Variants of a minibinder against transcription elongation factor GreA

The target was GreA from Actinomycetota, possibly a single domain of it: MTDPENLISKDTYDRLVTEVEDLEGRGRSDIAAQIKTAREWGDLKENAEYHAAKDAQGMLERKIHLLRERIDTAEIAAEGKADGRVGFGSVVKVRDESSGKEQEYELVSSPDQDLSNGKLSFESPVAQALSGRGEGDTAEVRLPNGTTRRFEVLSIA

The starting design was a 91-residue minibinder: SQEEKDAEQVEKNRQALQRMAPLVKILIMIGLTREQPKAVLVRLLKARGLKEDDAKVIAEGILEAVKLDEKEEEEKIAELAELMLERLKAQ

Here is the predicted structure of the unmutated complex.
């Protein structure tokens, strides 16, 4: 059973692995050097740099843990471009029926969401409602604020 | 002389800010919000004697500097070290 929050592209998976390996290597090495440097500064009463470096170390390890958990649970999406239906990786043009506004979305994994550039998380309520639709179909989505929006699928690339 | 004392303090400021830049880069690398790195910088700068308002100005400068290439970053940090001396003197 695929949890939509775990679905990511191959490219996103590779990027996450690269990121976590950089944190485990360069990140850990850099923070260890920061902790060592902070101890050598000699302001023994308050050593604010040491505390900041130790705090950063904790944050680094938490980030590594979260990335590793996401990588371990990830399911790599097959691209569905060929069937004419909205899927992960689709570029979909829609019309919001209430406003009449047309929007174009590329359906991407959650870490890649960038609404100002039209990249909508596939896990979002809008993308999930659009999933499986063809050109000319209408999708309804119930937003967190309690309203219902309807979108017409204009095109799928 | 006072000129020699000022130059020594600017160099100490420059070295301190140079050490803060890698820490900020680590915080950015882990994906923290801009406010978290700034709060860390403000705390470090206040520990070195700056009033909070001045620490915020210097912290913003460091956040901008770490986005630049190495040469521009070094130039910006040198500017901030001079500003830091100016602000410490005004206190």

All structures and effects on binding described here were inferred by computation, and none was measured.

The first design was I26Y+L27K+V40A. In the binder's first helix, I26 had rested on target D30 and I31, and L27 on target A56; V40, in the second helix, had grazed target A52. With these mutations, predicted binding was far looser. No reliable pose emerged, perhaps because lysine brought a charge against a nonpolar surface.

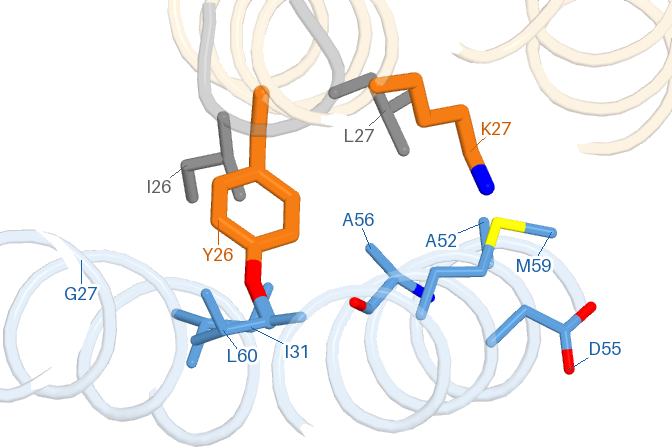
I26Y+L27K near target I31, A56 and M59, with old side chains gray, new ones orange and target residues blue. In every panel, a dashed line is a polar contact in that particular model; only those that persist from model to model count as bonds in the text.

P22G+M29Q changed a first-helix proline that had brushed target Q34 and a methionine that had lain against target L23 and G27. Upon mutation, the complex was predicted to form more readily, and this design became the incumbent. Q29 kept contact with target L23 and hydrogen-bonded to target D22 and R26. Those bonds may have helped, as may removing proline, which disrupts a helix's backbone hydrogen bonding.

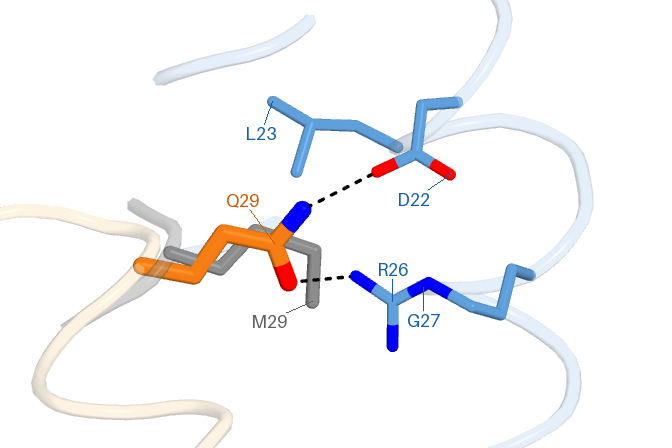
M29Q beside target D22, L23, R26 and G27.

Q29E+L44K replaced that hydrogen-bonding glutamine and a second-helix leucine that had covered target A48 and A52. The model said the pair greatly weakened the interface, and it settled on no pose. Target D22 may have repelled the glutamate, and the alanines offered lysine no charge partner.

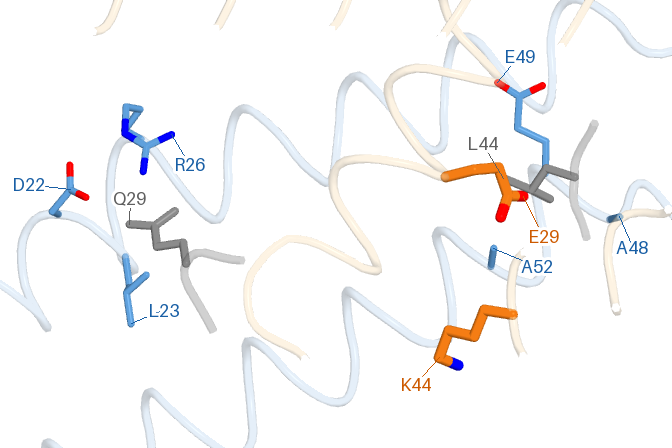
Q29E+L44K laid onto the earlier pose, near target D22, R26, A48 and A52.

Q15F+R19K altered the first helix. Q15 had lacked steady contact, whereas R19 had made a backbone hydrogen bond with target Q34, lain along target T37 and W41, and formed a salt bridge with target E49. The binder ended up with worse predicted binding. F15 reached target W41, but K19 retained only target T37, suggesting that charge alone could not replace arginine's reach and flat guanidinium group.

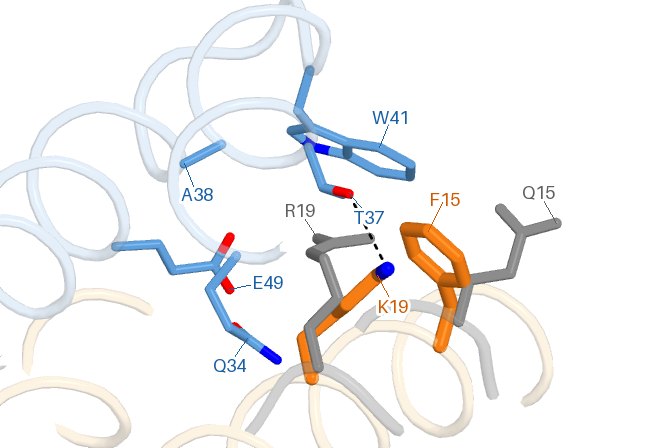
Q15F+R19K near target Q34, T37, W41 and E49.

G22L+I26N replaced the glycine skimming target Q34 and the isoleucine on target D30 and I31. The computed verdict was a loss. L22 still only skimmed the target, while N26 hydrogen-bonded to target R26 and Q34 and kept target I31. The new bonds may not have repaid the cost of stripping water from asparagine.

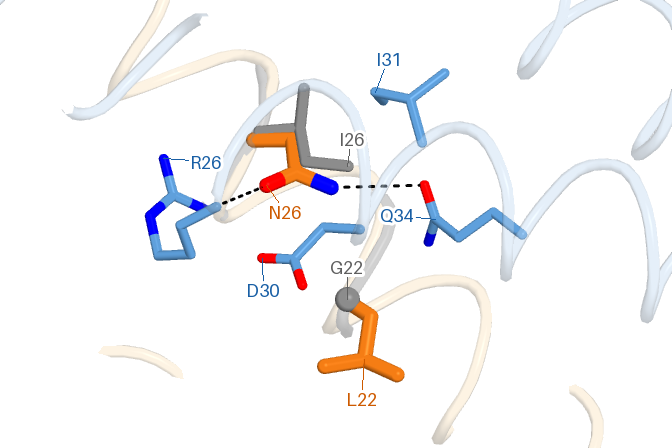
G22L+I26N near target R26, D30, I31 and Q34.

R19L+I26H+L32I changed the arginine paired with target E49, the isoleucine on target D30 and I31, and a loop leucine on target M59. Introducing these gave looser predicted binding. L19 packed broadly but made no polar bonds, H26 kept the old neighbors, and I32 lost steady contact. Losing the salt bridge or the loop contact could explain the result.

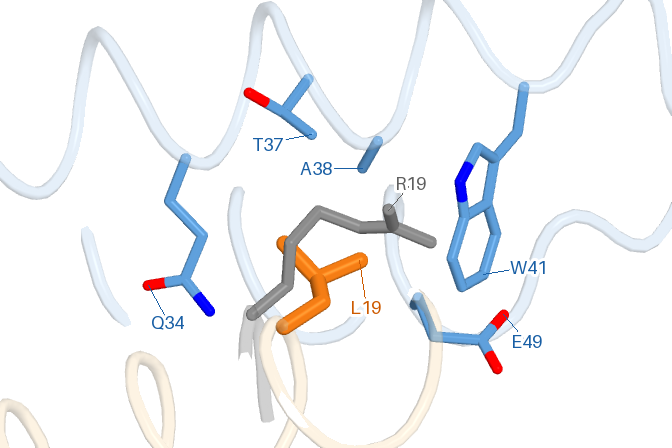
R19L among target Q34, T37, A38, W41 and E49.

Q29N+I30G+L32F reworked the end of the first helix and the loop. Q29 had bonded to target D22 and R26, I30 had touched target M59 and L60, and L32 had shared target M59. The complex was predicted to form about as readily, and the incumbent stayed. N29 hardly reached target R26, G30 made a backbone hydrogen bond to target K63, and F32 spread over target M59, L60 and K63. The ring plausibly made up for the missing isoleucine.

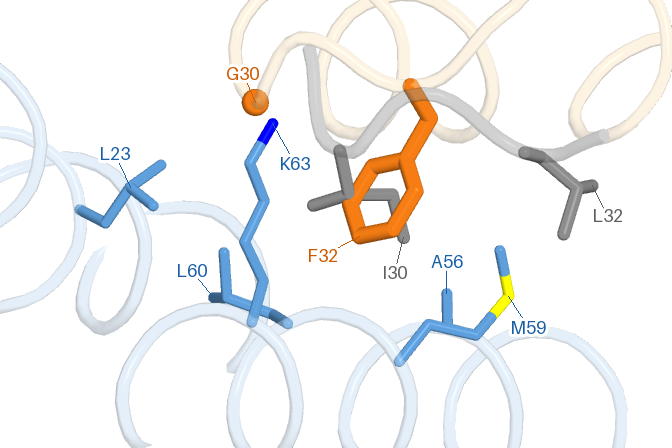
I30G+L32F near target M59, L60 and K63.

R19E+L23A changed the arginine paired with target E49 and a first-helix leucine on target A52. According to the model, the interface was much weaker. No dependable pose was found; glutamate probably repelled target E49, and alanine offered less nonpolar surface.

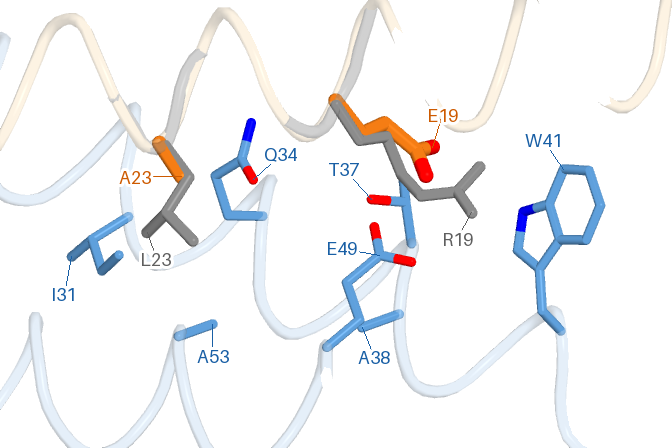
R19E+L23A laid onto the earlier pose, near target Q34, W41, E49 and A53.

R19V+L27G+R48L replaced the arginines, one on each helix, that had paired with target E49, along with the leucine on target A56. This binder was expected to bind far worse. It could not be placed with confidence, plausibly because charge pairing and nonpolar packing were removed together.

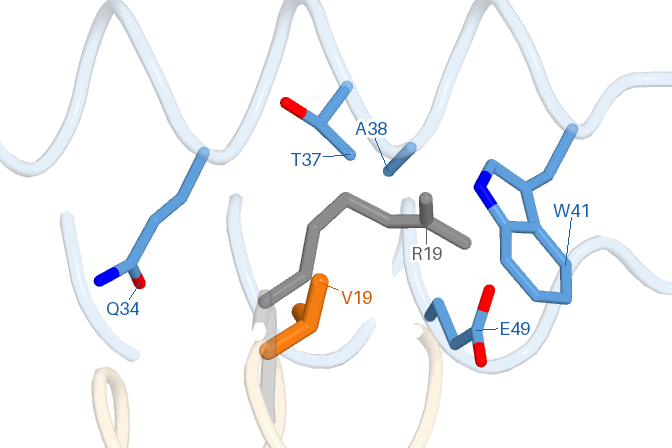
R19V near target Q34, T37, W41 and E49.

I26L+Q29N+A47K changed the isoleucine on target D30 and I31, the glutamine bonded to target D22 and R26, and a second-helix alanine grazing target A48. The predicted verdict was a large loss, with no trustworthy pose. Because Q29N had appeared in a neutral design, suspicion fell more on leucine's different branching or lysine's bulk and charge.

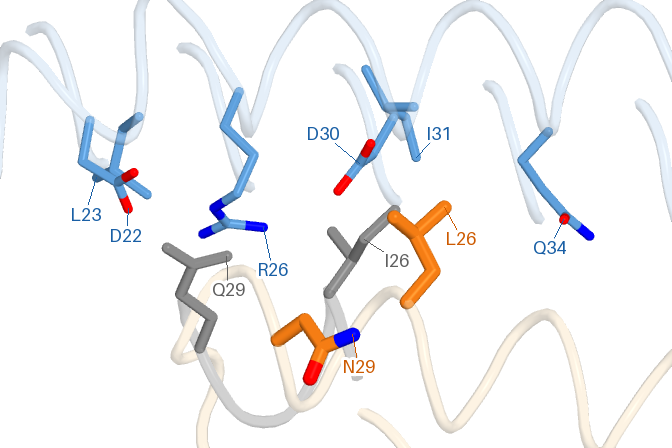
I26L+Q29N near target D22, R26, D30 and I31.

K12F+Q15V+L44F changed first-helix residues that had lacked steady contact, plus the leucine on target A48 and A52. With these in place, predicted binding was tighter, and this became the incumbent. F44 covered target A48, E49 and A52, and binder M20 and L23 gained packing nearby, although binder R19 and Q29 lost hydrogen bonds. F12 and V15 made no lasting contact. Better packing may have helped, but no mutation could be credited alone.

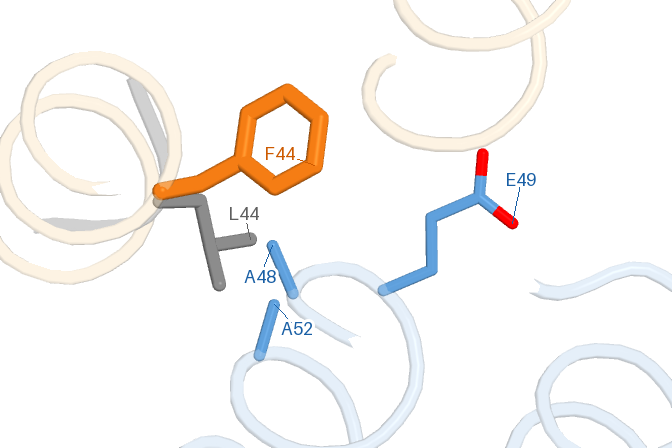
L44F near target A48, E49 and A52, with the old binder laid onto the new pose.

L23F+Q36K replaced the leucine now nestled among target Q34, A52, A53 and A56, and a second-helix glutamine on target M59. Upon these changes, the modelled complex formed far less readily. No pose was reliable enough to explain why, though the ring may have been too bulky.

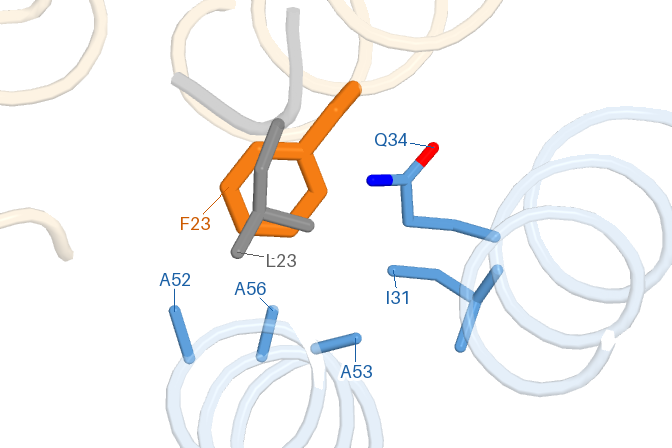
Binder L23F near target I31, Q34, A52, A53 and A56.

L23F+I30A+F44I changed that same leucine, the isoleucine on target L23 and L60, and the phenylalanine over target A48, E49 and A52. The model indicated a much weaker interface. F23 and I44 kept the old neighbors, but A30 retained only a backbone hydrogen bond to target K63, and binder L27 left target A56. The lost nonpolar packing probably contributed.

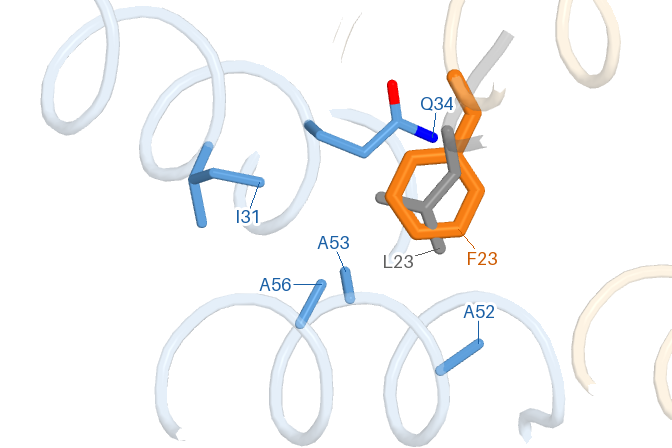
Binder L23F among target Q34, A52, A53 and A56.

G22L+I30K+A47G replaced the glycine skimming target Q34, the isoleucine on target L23 and L60, and the alanine grazing target A48. Predicted binding ended up far worse, and the model found no convincing placement. Lysine may have been poorly suited to a nonpolar patch beside the positively charged target K63.

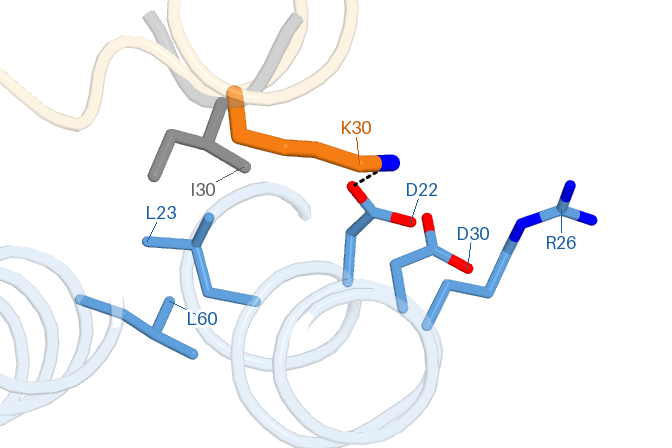
I30K near target L23, R26 and L60.

G22S+F44L altered the glycine near target Q34 and the phenylalanine over target A48, E49 and A52. The computed verdict was a large loss. S22 scarcely met the target, and binder positions 20, 23 and 44 all lost contact with target A52. That patch seemed to have loosened, through either mutation or both.

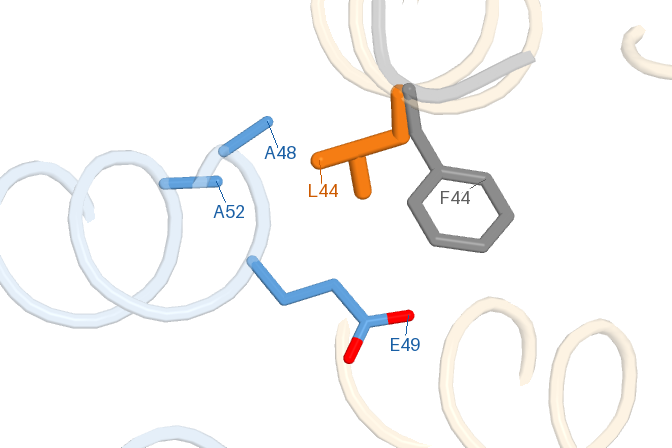
F44L near target A48, E49 and A52, with the old binder laid onto the new pose.

R19W+V40Q+R43N changed the arginine that had lain on target W41 and paired with target E49, a valine now against target A52 and M59, and a second-helix arginine paired with target D55. Introducing these gave far looser predicted binding. W19 packed widely and hydrogen-bonded to target Q34, but Q40 and N43 made no steady contact, the pose shifted, and binder L23 left target Q34, A52 and A53. Tryptophan's contacts apparently could not offset the lost salt bridges and packing.

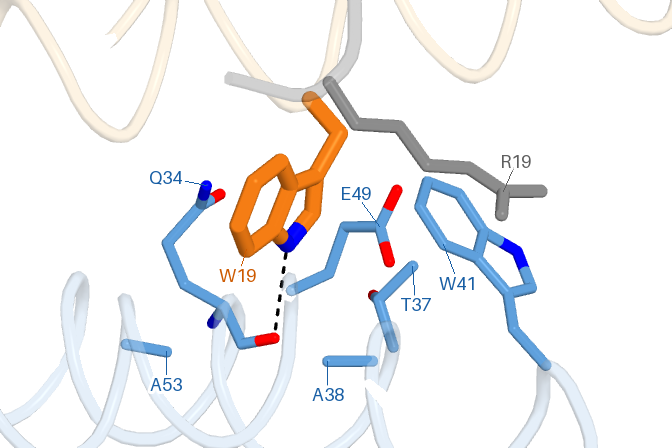
R19W among target Q34, T37, A38, W41 and E49.

V15Q+Q29M+F44L restored three starting residues. V15 had made no lasting contact, Q29 had by now only rested on target R26, and F44 had covered target A48, E49 and A52. Upon these mutations, the complex was predicted to form more readily, and this became the incumbent. M29 lay against target L23, R26 and G27, L44 kept target A48 and A52, and binder R19 regained its backbone hydrogen bond to target Q34. Methionine's flexible nonpolar chain may have suited its patch better than a glutamine without hydrogen bonds. F44L had now appeared in both a gain and a loss, so the accompanying mutations evidently mattered.

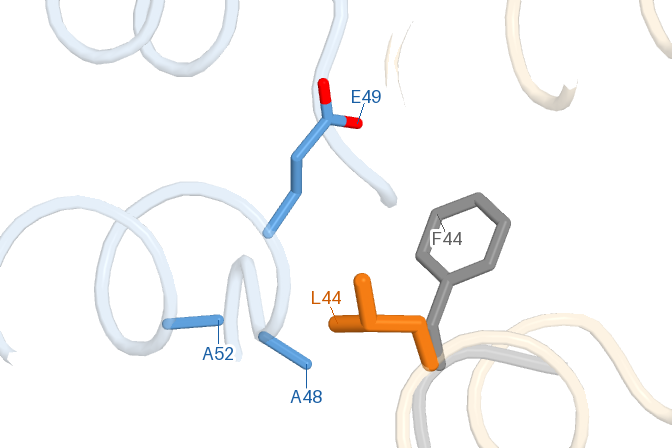
F44L beside target A48, E49 and A52, with the old binder laid onto the new pose.

G22L+A47F enlarged the glycine brushing target Q34 and the alanine at the edge of target D43 and A48. The model said the interface was much weaker, and the incumbent stayed. L22 still hardly reached the target, and F47 packed against target E46 and A48, but binder L23 lost target A52. Added bulk at the rim may have disturbed the central packing.

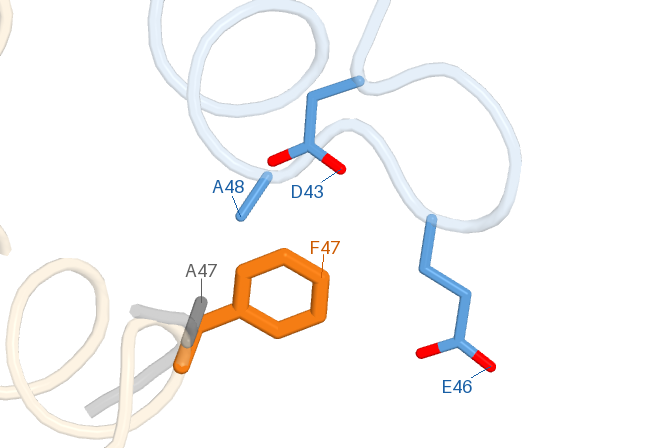
A47F near target D43, E46 and A48.

The best design overall came from V15Q+Q29M+F44L. It differed from the start only by K12F+P22G, yet was predicted to bind far better, with a confidently modelled interface. Neither position made substantial contact with the target, so direct contacts did not explain the gain; relieving the first helix of its proline was one plausible cause. Its sequence was: SQEEKDAEQVEFNRQALQRMAGLVKILIMIGLTREQPKAVLVRLLKARGLKEDDAKVIAEGILEAVKLDEKEEEEKIAELAELMLERLKAQ

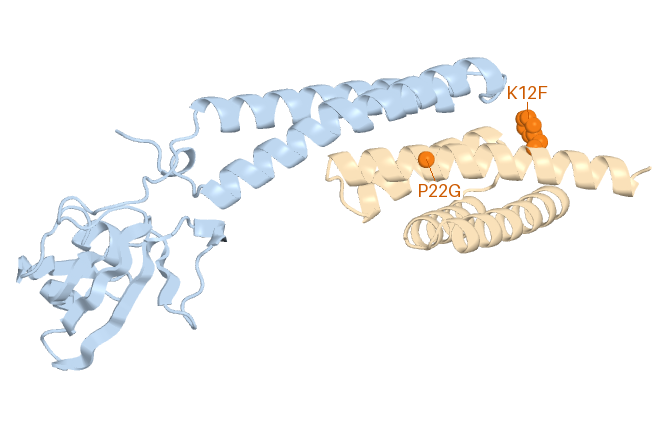
The final complex, with the target pale blue, the binder pale orange and the K12F+P22G changes as orange spheres.

Against this target, the predictions favored arginine at binder positions 19 and 48, both pairing with target E49, with R19 also lying along target T37 and W41. They favored medium-sized nonpolar side chains along the target's helices: binder L23 and L44 on target A52, I26 on target D30 and I31, L27 on target A56, M29 on target L23, R26 and G27, and I30 and L32 around target M59. Glutamine at 29 and phenylalanine at 44 also appeared in improved designs, and glycine at 30 was tolerated alongside phenylalanine at 32. Because mutations always came in groups, the cautions remained inferences. The predictions disfavored replacing binder R19 or I26, shrinking or enlarging binder L23, putting lysine at 27, 30 or 44, and adding bulk at 22 or 47.